# Designing a minibinder against methylated DNA-protein cysteine methyltransferase

A helical tryptophan is the bulkiest residue at this site on methylated DNA-protein cysteine methyltransferase, a DNA repair protein. It is accompanied by isoleucines, phenylalanines and methionines, with charged loops nearby.

Target sequence: MANEDKKDFNAMLNNPKDMPKFQKVTDPGTIEKYGGDAMYFAPPADYDQIMRQVPFGKVTTVGDIREFLAKESGGDFTEPITAGIFVSIAAWASEQRETDKTPYWRTLKAGGELNPKYPGGVEAQKEKLEAEGHTITARGRKNLRYYVRDYEDALFPLKWE

Starting binder, 63 residues: FDYFFFDFDDADPESMRRNFLREAERQGLSPAVYERALSFVLRIIFPDLSDDEIRRLVRRLRQ

The binder met the target with an aromatic N-terminal loop and two helices. Each step made changes to the binder serving as the current lead and was compared with it. All structures and binding effects here were computed, so they are plausible estimates rather than measurements.

## Step 1: Glu23Phe/Ser30Asn/Ile44Pro

This variant was predicted to bind far more weakly. No reliable pose emerged. In the lead, binder Ile44, on helix 2, had rested against target Met12, Lys17, Pro44 and Phe86. Proline could disrupt that helix, although the other changes also replaced contacts, with target Ile81 and Asp27.

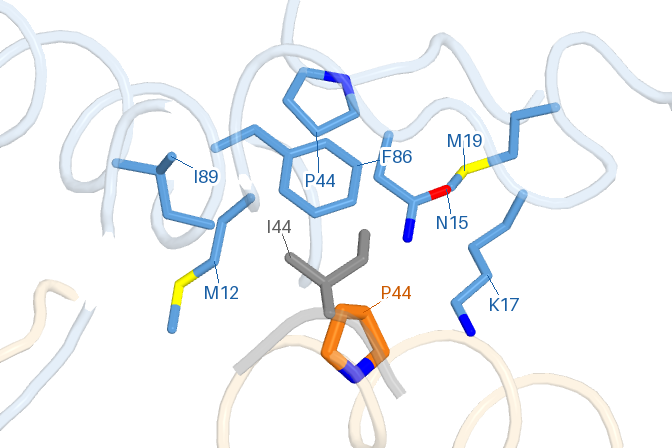
Ile44Pro near target Met12, Lys17 and Phe86, with the old side chain gray, the new one orange and target residues blue. Here and below, any dashes link polar atoms that lie close in one sampled model; some don't hold up in repeat predictions, and the text doesn't count them.

## Step 2: Tyr3Gln/Ala37Ser/Ile44Ser

The result was a predicted loss. Binder Gln3 lacked the tyrosine's hydrogen bond to target Arg66, while Ser37 formed one to target Glu79. Binder Ser44 reached only target Phe86, suggesting that a small polar group filled this largely hydrophobic patch poorly.

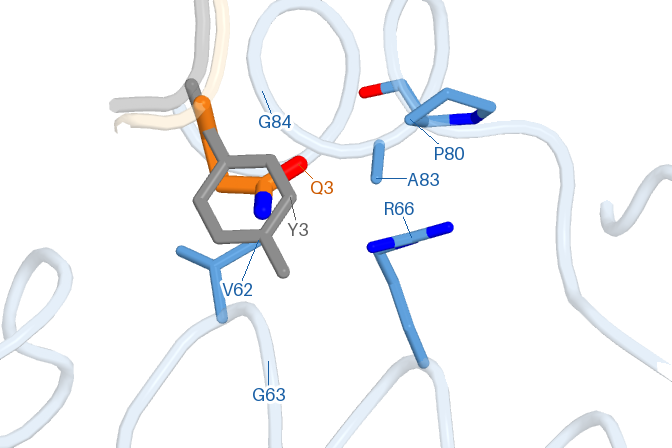
Tyr3Gln with target Val62, Gly63 and Arg66.

## Step 3: Phe6Arg/Arg36Asp/Ala37His

These changes were computed to be strongly unfavorable. On helix 2, binder Arg36 had lain against target Lys21 and Phe41 and hydrogen-bonded to the Phe22 backbone; aspartate reached only target Gln23. Binder His37 added target Met39, and Arg6 met target Lys117. Shortening residue 36 while reversing its charge may have contributed.

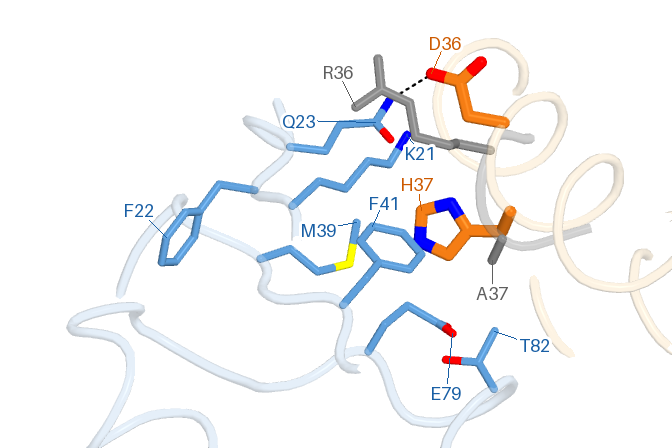
Ala37His and Arg36Asp with target Lys21, Gln23, Phe41 and Glu79.

## Step 4: Tyr3Ile/Phe5Met/Phe6Lys

Predicted binding was essentially unchanged. Binder Ile3 made no lasting contact, Lys6 met target Lys117, and Met5 traded the phenylalanine's broad contacts, including target Val62 and Val87, for Ser88 and Ile89. The loop's original arrangement therefore seemed dispensable.

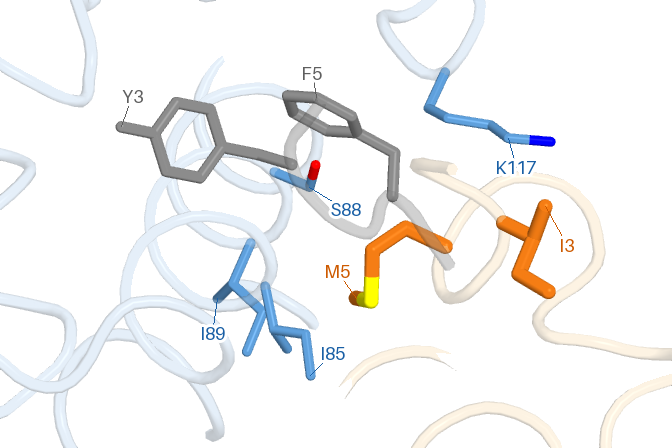
Phe5Met and Tyr3Ile, with the old binder overlaid on the new pose, near target Ile85, Ser88 and Ile89.

## Step 5: Arg43Ile/Ile44Ala/Phe46Ala

A large predicted loss followed. Binder Ile43 still touched target Lys17, and Phe46 had had little contact to lose. Binder Ala44, however, only grazed target Met12, Phe86 and Ile89. As with serine, an underfilled patch was a likely cause, though not an isolated one.

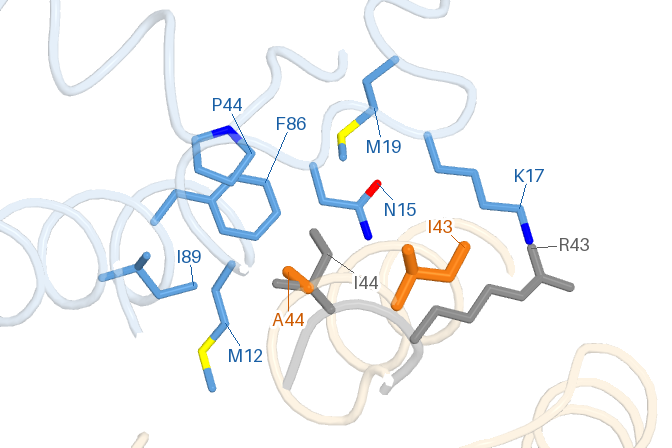
Ile44Ala and Arg43Ile with target Met12, Lys17 and Phe86.

## Step 6: Phe8Leu/Ala32Met/Ile45Leu

This combination was computed to be about neutral. Binder Leu8 kept target Phe9, Ser88 and Ile89 but lost Trp92. On helix 2, binder Met32 added target Val25, and Leu45 reached target Ile89 as well as Met12. Hydrophobic replacements apparently sufficed here.

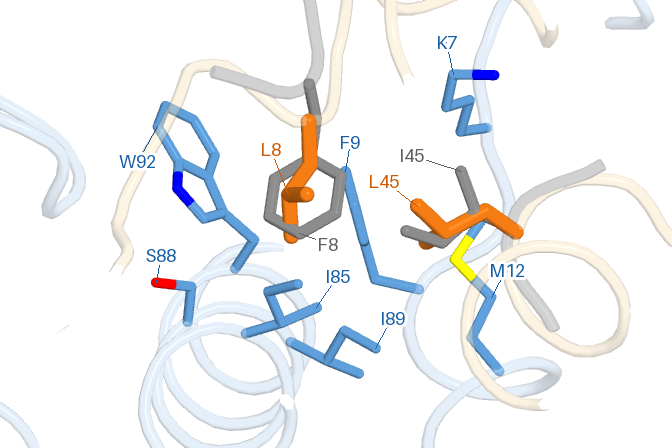
Phe8Leu and Ile45Leu with target Phe9, Met12, Ile89 and Trp92.

## Step 7: Tyr3Arg/Phe4Val/Phe20Leu

Little changed in predicted binding. Binder Arg3 merely brushed target Lys109, and Val4 gave up target Ile81 and Ile85, including a backbone hydrogen bond. On helix 1, binder Leu20 lost target Ile85 but still covered Ile81, perhaps preserving enough hydrophobic contact.

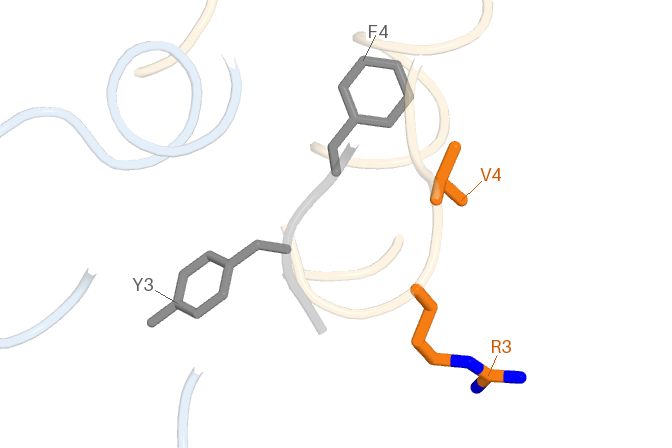
Tyr3Arg and Phe4Val, with the old binder overlaid on the new pose and no target residue near enough to draw.

## Step 8: Phe1Lys/Arg36Lys/Ala37Ile

The variant was predicted to bind about as tightly as the lead. Binder residue 1 stayed peripheral. Binder Lys36 shifted to target Gln23, so the arginine's contacts were apparently not essential. Binder Ile37 exchanged target Phe41 for Met39 and Ile81, possibly compensating.

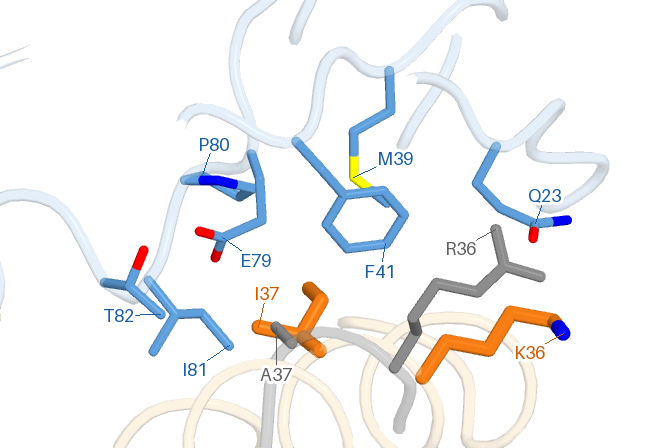
Ala37Ile and Arg36Lys with target Gln23, Met39, Glu79 and Ile81.

## Step 9: Tyr3Asn/Met16Trp/Arg36Tyr

Together these were predicted to weaken binding. Binder Asn3 touched target Val62 and Lys109, Trp16 leaned on target Ile85, and Tyr36 met target Gln23 and Phe41. Backbone hydrogen bonds from binder Gln27 to target Lys33 and from binder Ala32 to target Gln23 disappeared, so the new rings may have shifted the helices.

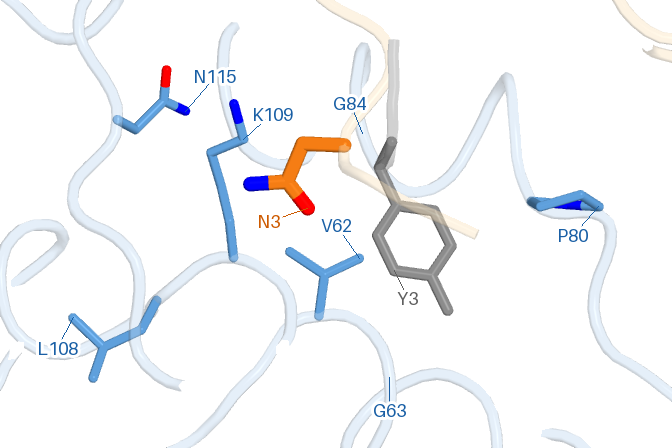
Tyr3Asn with target Val62, Lys109 and Asn115.

## Step 10: Gln27Asn/Ala37Val/Ile45Ser

The predicted loss was large. The complex had no dependable pose to inspect. Shortening binder Gln27, on helix 1, may have broken its hydrogen bond to target Tyr34, and Ser45 removed a hydrophobic partner for target Met12. Bulk at binder position 37 seemed a less likely cause, since isoleucine had been tolerated.

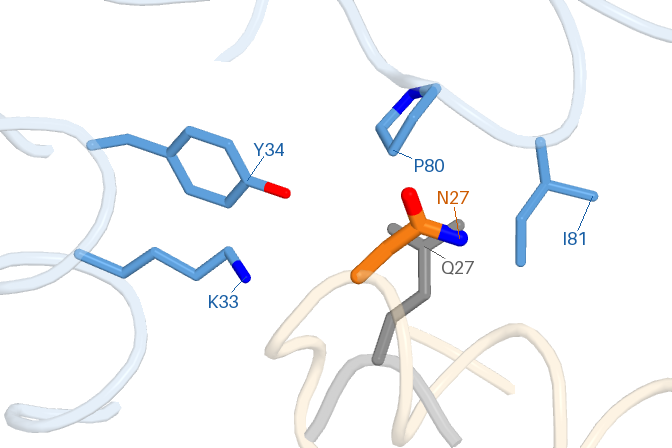
Gln27Asn with target Lys33, Tyr34, Pro80 and Ile81.

## Step 11: Tyr3Ser/Phe8Leu/Asp9Arg

This variant was predicted to bind more tightly. It became the current lead, carrying all three changes forward. Binder Ser3 kept only target Val62, and Leu8 again lost target Trp92. Where the aspartate had made no steady contact, binder Arg9 lay against target Phe9 and Trp92. Arginine suits aromatic faces, which may explain the gain, though it was not tested alone. Binder Ala11 also gained a backbone hydrogen bond to target Lys7, and binder Arg43 a salt bridge to target Asp18.

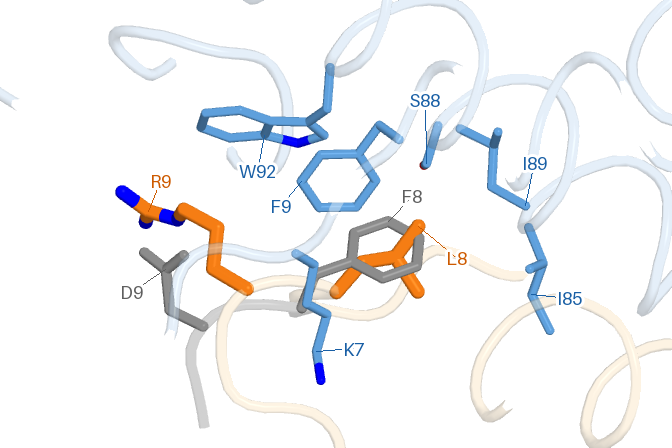
Phe8Leu and Asp9Arg with target Lys7, Phe9, Ile89 and Trp92.

## Step 12: Leu8Ile/Phe20Tyr/Val41Ile

The set was computed to be unfavorable. Binder Ile8 swapped target Ser88 for Trp92, Tyr20 lost target Ile85 but hydrogen-bonded to Glu79, and Ile41 added target Thr82 to Ile85 and Phe86. Binder Ile44 lost target Lys17. These modest shifts did not clearly explain the result.

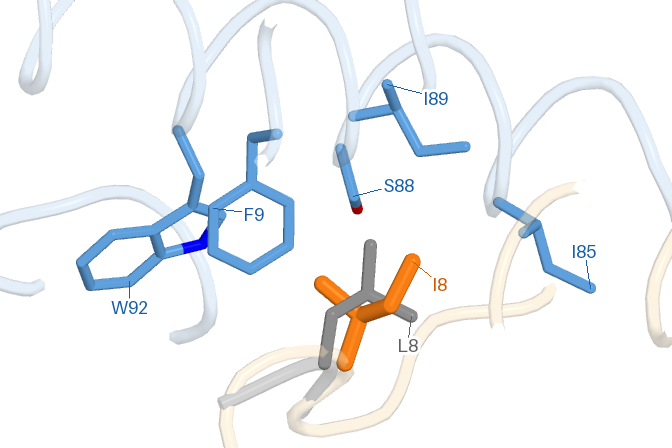
Leu8Ile with target Phe9, Ser88, Ile89 and Trp92.

## Step 13: Ala24Ser/Val33Thr/Arg43Gln

Predicted binding held steady. Binder Ser24 stayed at the fringe of target Ile81. Binder Thr33, shaped like valine, kept target Val25 and Met39 and added a backbone hydrogen bond to Gln23. Binder Gln43 kept target Lys17 but lost the Asp18 salt bridge, which seemed expendable.

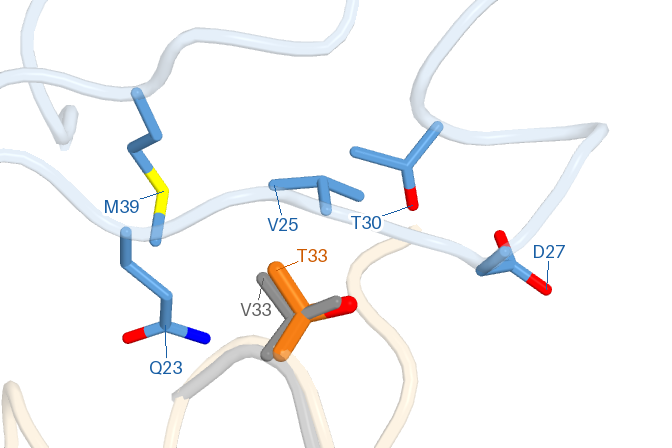
Val33Thr with target Gln23, Val25 and Met39.

## Step 14: Arg9Ile/Leu29Lys/Phe40Trp

These changes were predicted to weaken binding greatly. No credible pose was found. They removed binder Arg9, which had covered target Phe9 and Trp92, and put a charge at binder position 29, beside target Thr30. Tryptophan may also have been too large for binder Phe40's place among target Lys17, Met19, Lys21 and Phe41.

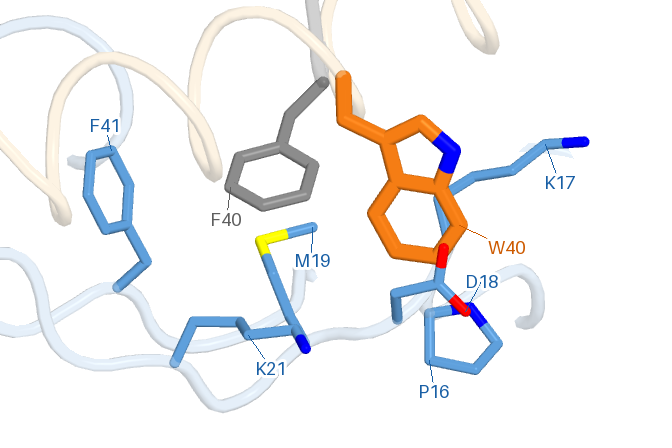
Phe40Trp, overlaid on the earlier design's pose, with target Lys17, Met19, Lys21 and Phe41.

## Step 15: Phe4His/Val33Ile/Phe40Ile

Neither a gain nor a loss was predicted. Binder His4 only skimmed target Ile81 and Ile85, while Ile33 moved from target Val25 and Met39 to Thr30. Binder Ile40 lost both target lysines but held Met19 and Phe41, suggesting that this hydrophobic pair mattered more.

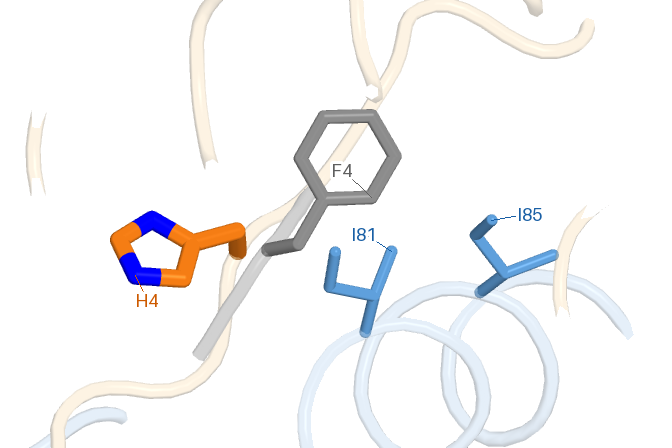
Phe4His with target Ile81 and Ile85.

## Step 16: Asp7Thr/Gln27Arg/Arg43Glu

The outcome was a predicted gain, and all three changes were kept. Binder Thr7 settled against target Trp92 and Lys117, where aspartate had only grazed the lysine. Binder Arg27 kept the backbone hydrogen bond to target Lys33 and stretched across Pro80 and Ile81, despite the like charge of nearby target Arg66. Binder Glu43 lost the salt bridge to target Asp18 but stayed against Lys17, whose charge it may complement. No single change could be credited.

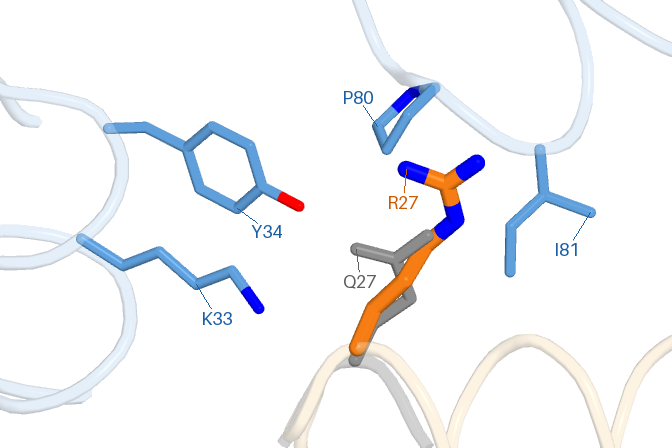
Gln27Arg with target Lys33, Tyr34, Pro80 and Ile81.

## The resulting design

The best design came from step 16 and carried Tyr3Ser/Asp7Thr/Phe8Leu/Asp9Arg/Gln27Arg/Arg43Glu. It was predicted to bind far more tightly than the start, with a confidently modelled interface.

Final binder: FDSFFFTLRDADPESMRRNFLREAERRGLSPAVYERALSFVLEIIFPDLSDDEIRRLVRRLRQ

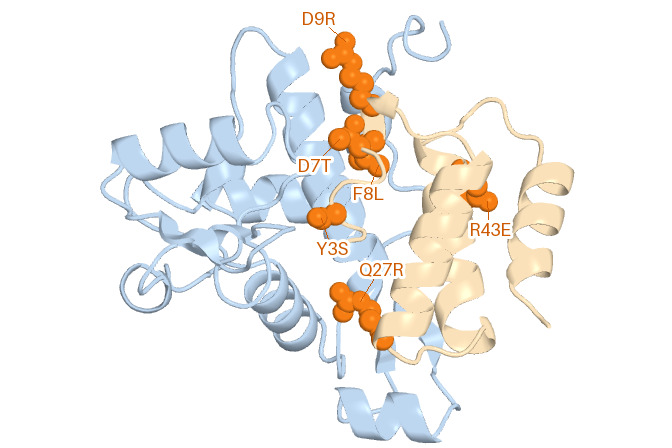
The whole final complex, with the target pale blue, the binder pale orange and side chains that differ from the start as orange spheres.

## What this target wants

Changes always came in groups, so these preferences are inferences. On helix 2, the predictions favored a sizeable hydrophobic residue at binder position 44, against target Met12 and Phe86, with isoleucine or leucine at 45. Binder position 40 suited phenylalanine or isoleucine against target Met19 and Phe41. Arginine or lysine was accepted at binder position 36, and position 43 did not need a positive charge.

On helix 1, the predictions favored covering target Ile81 with phenylalanine or leucine at binder position 20 and a long side chain at 27. In the loop, they favored binder Thr7, Leu8 and Arg9 around target Phe9, Ile89 and Trp92. The aromatics at binder positions 1 to 6 appeared replaceable.

The clearest choices to avoid were proline, serine or alanine at binder position 44, each of which accompanied a predicted loss. With less evidence, the predictions also disfavored groups containing binder Asn27, Asp36, Tyr36, Ser45, or Trp40 together with Ile9 and Lys29.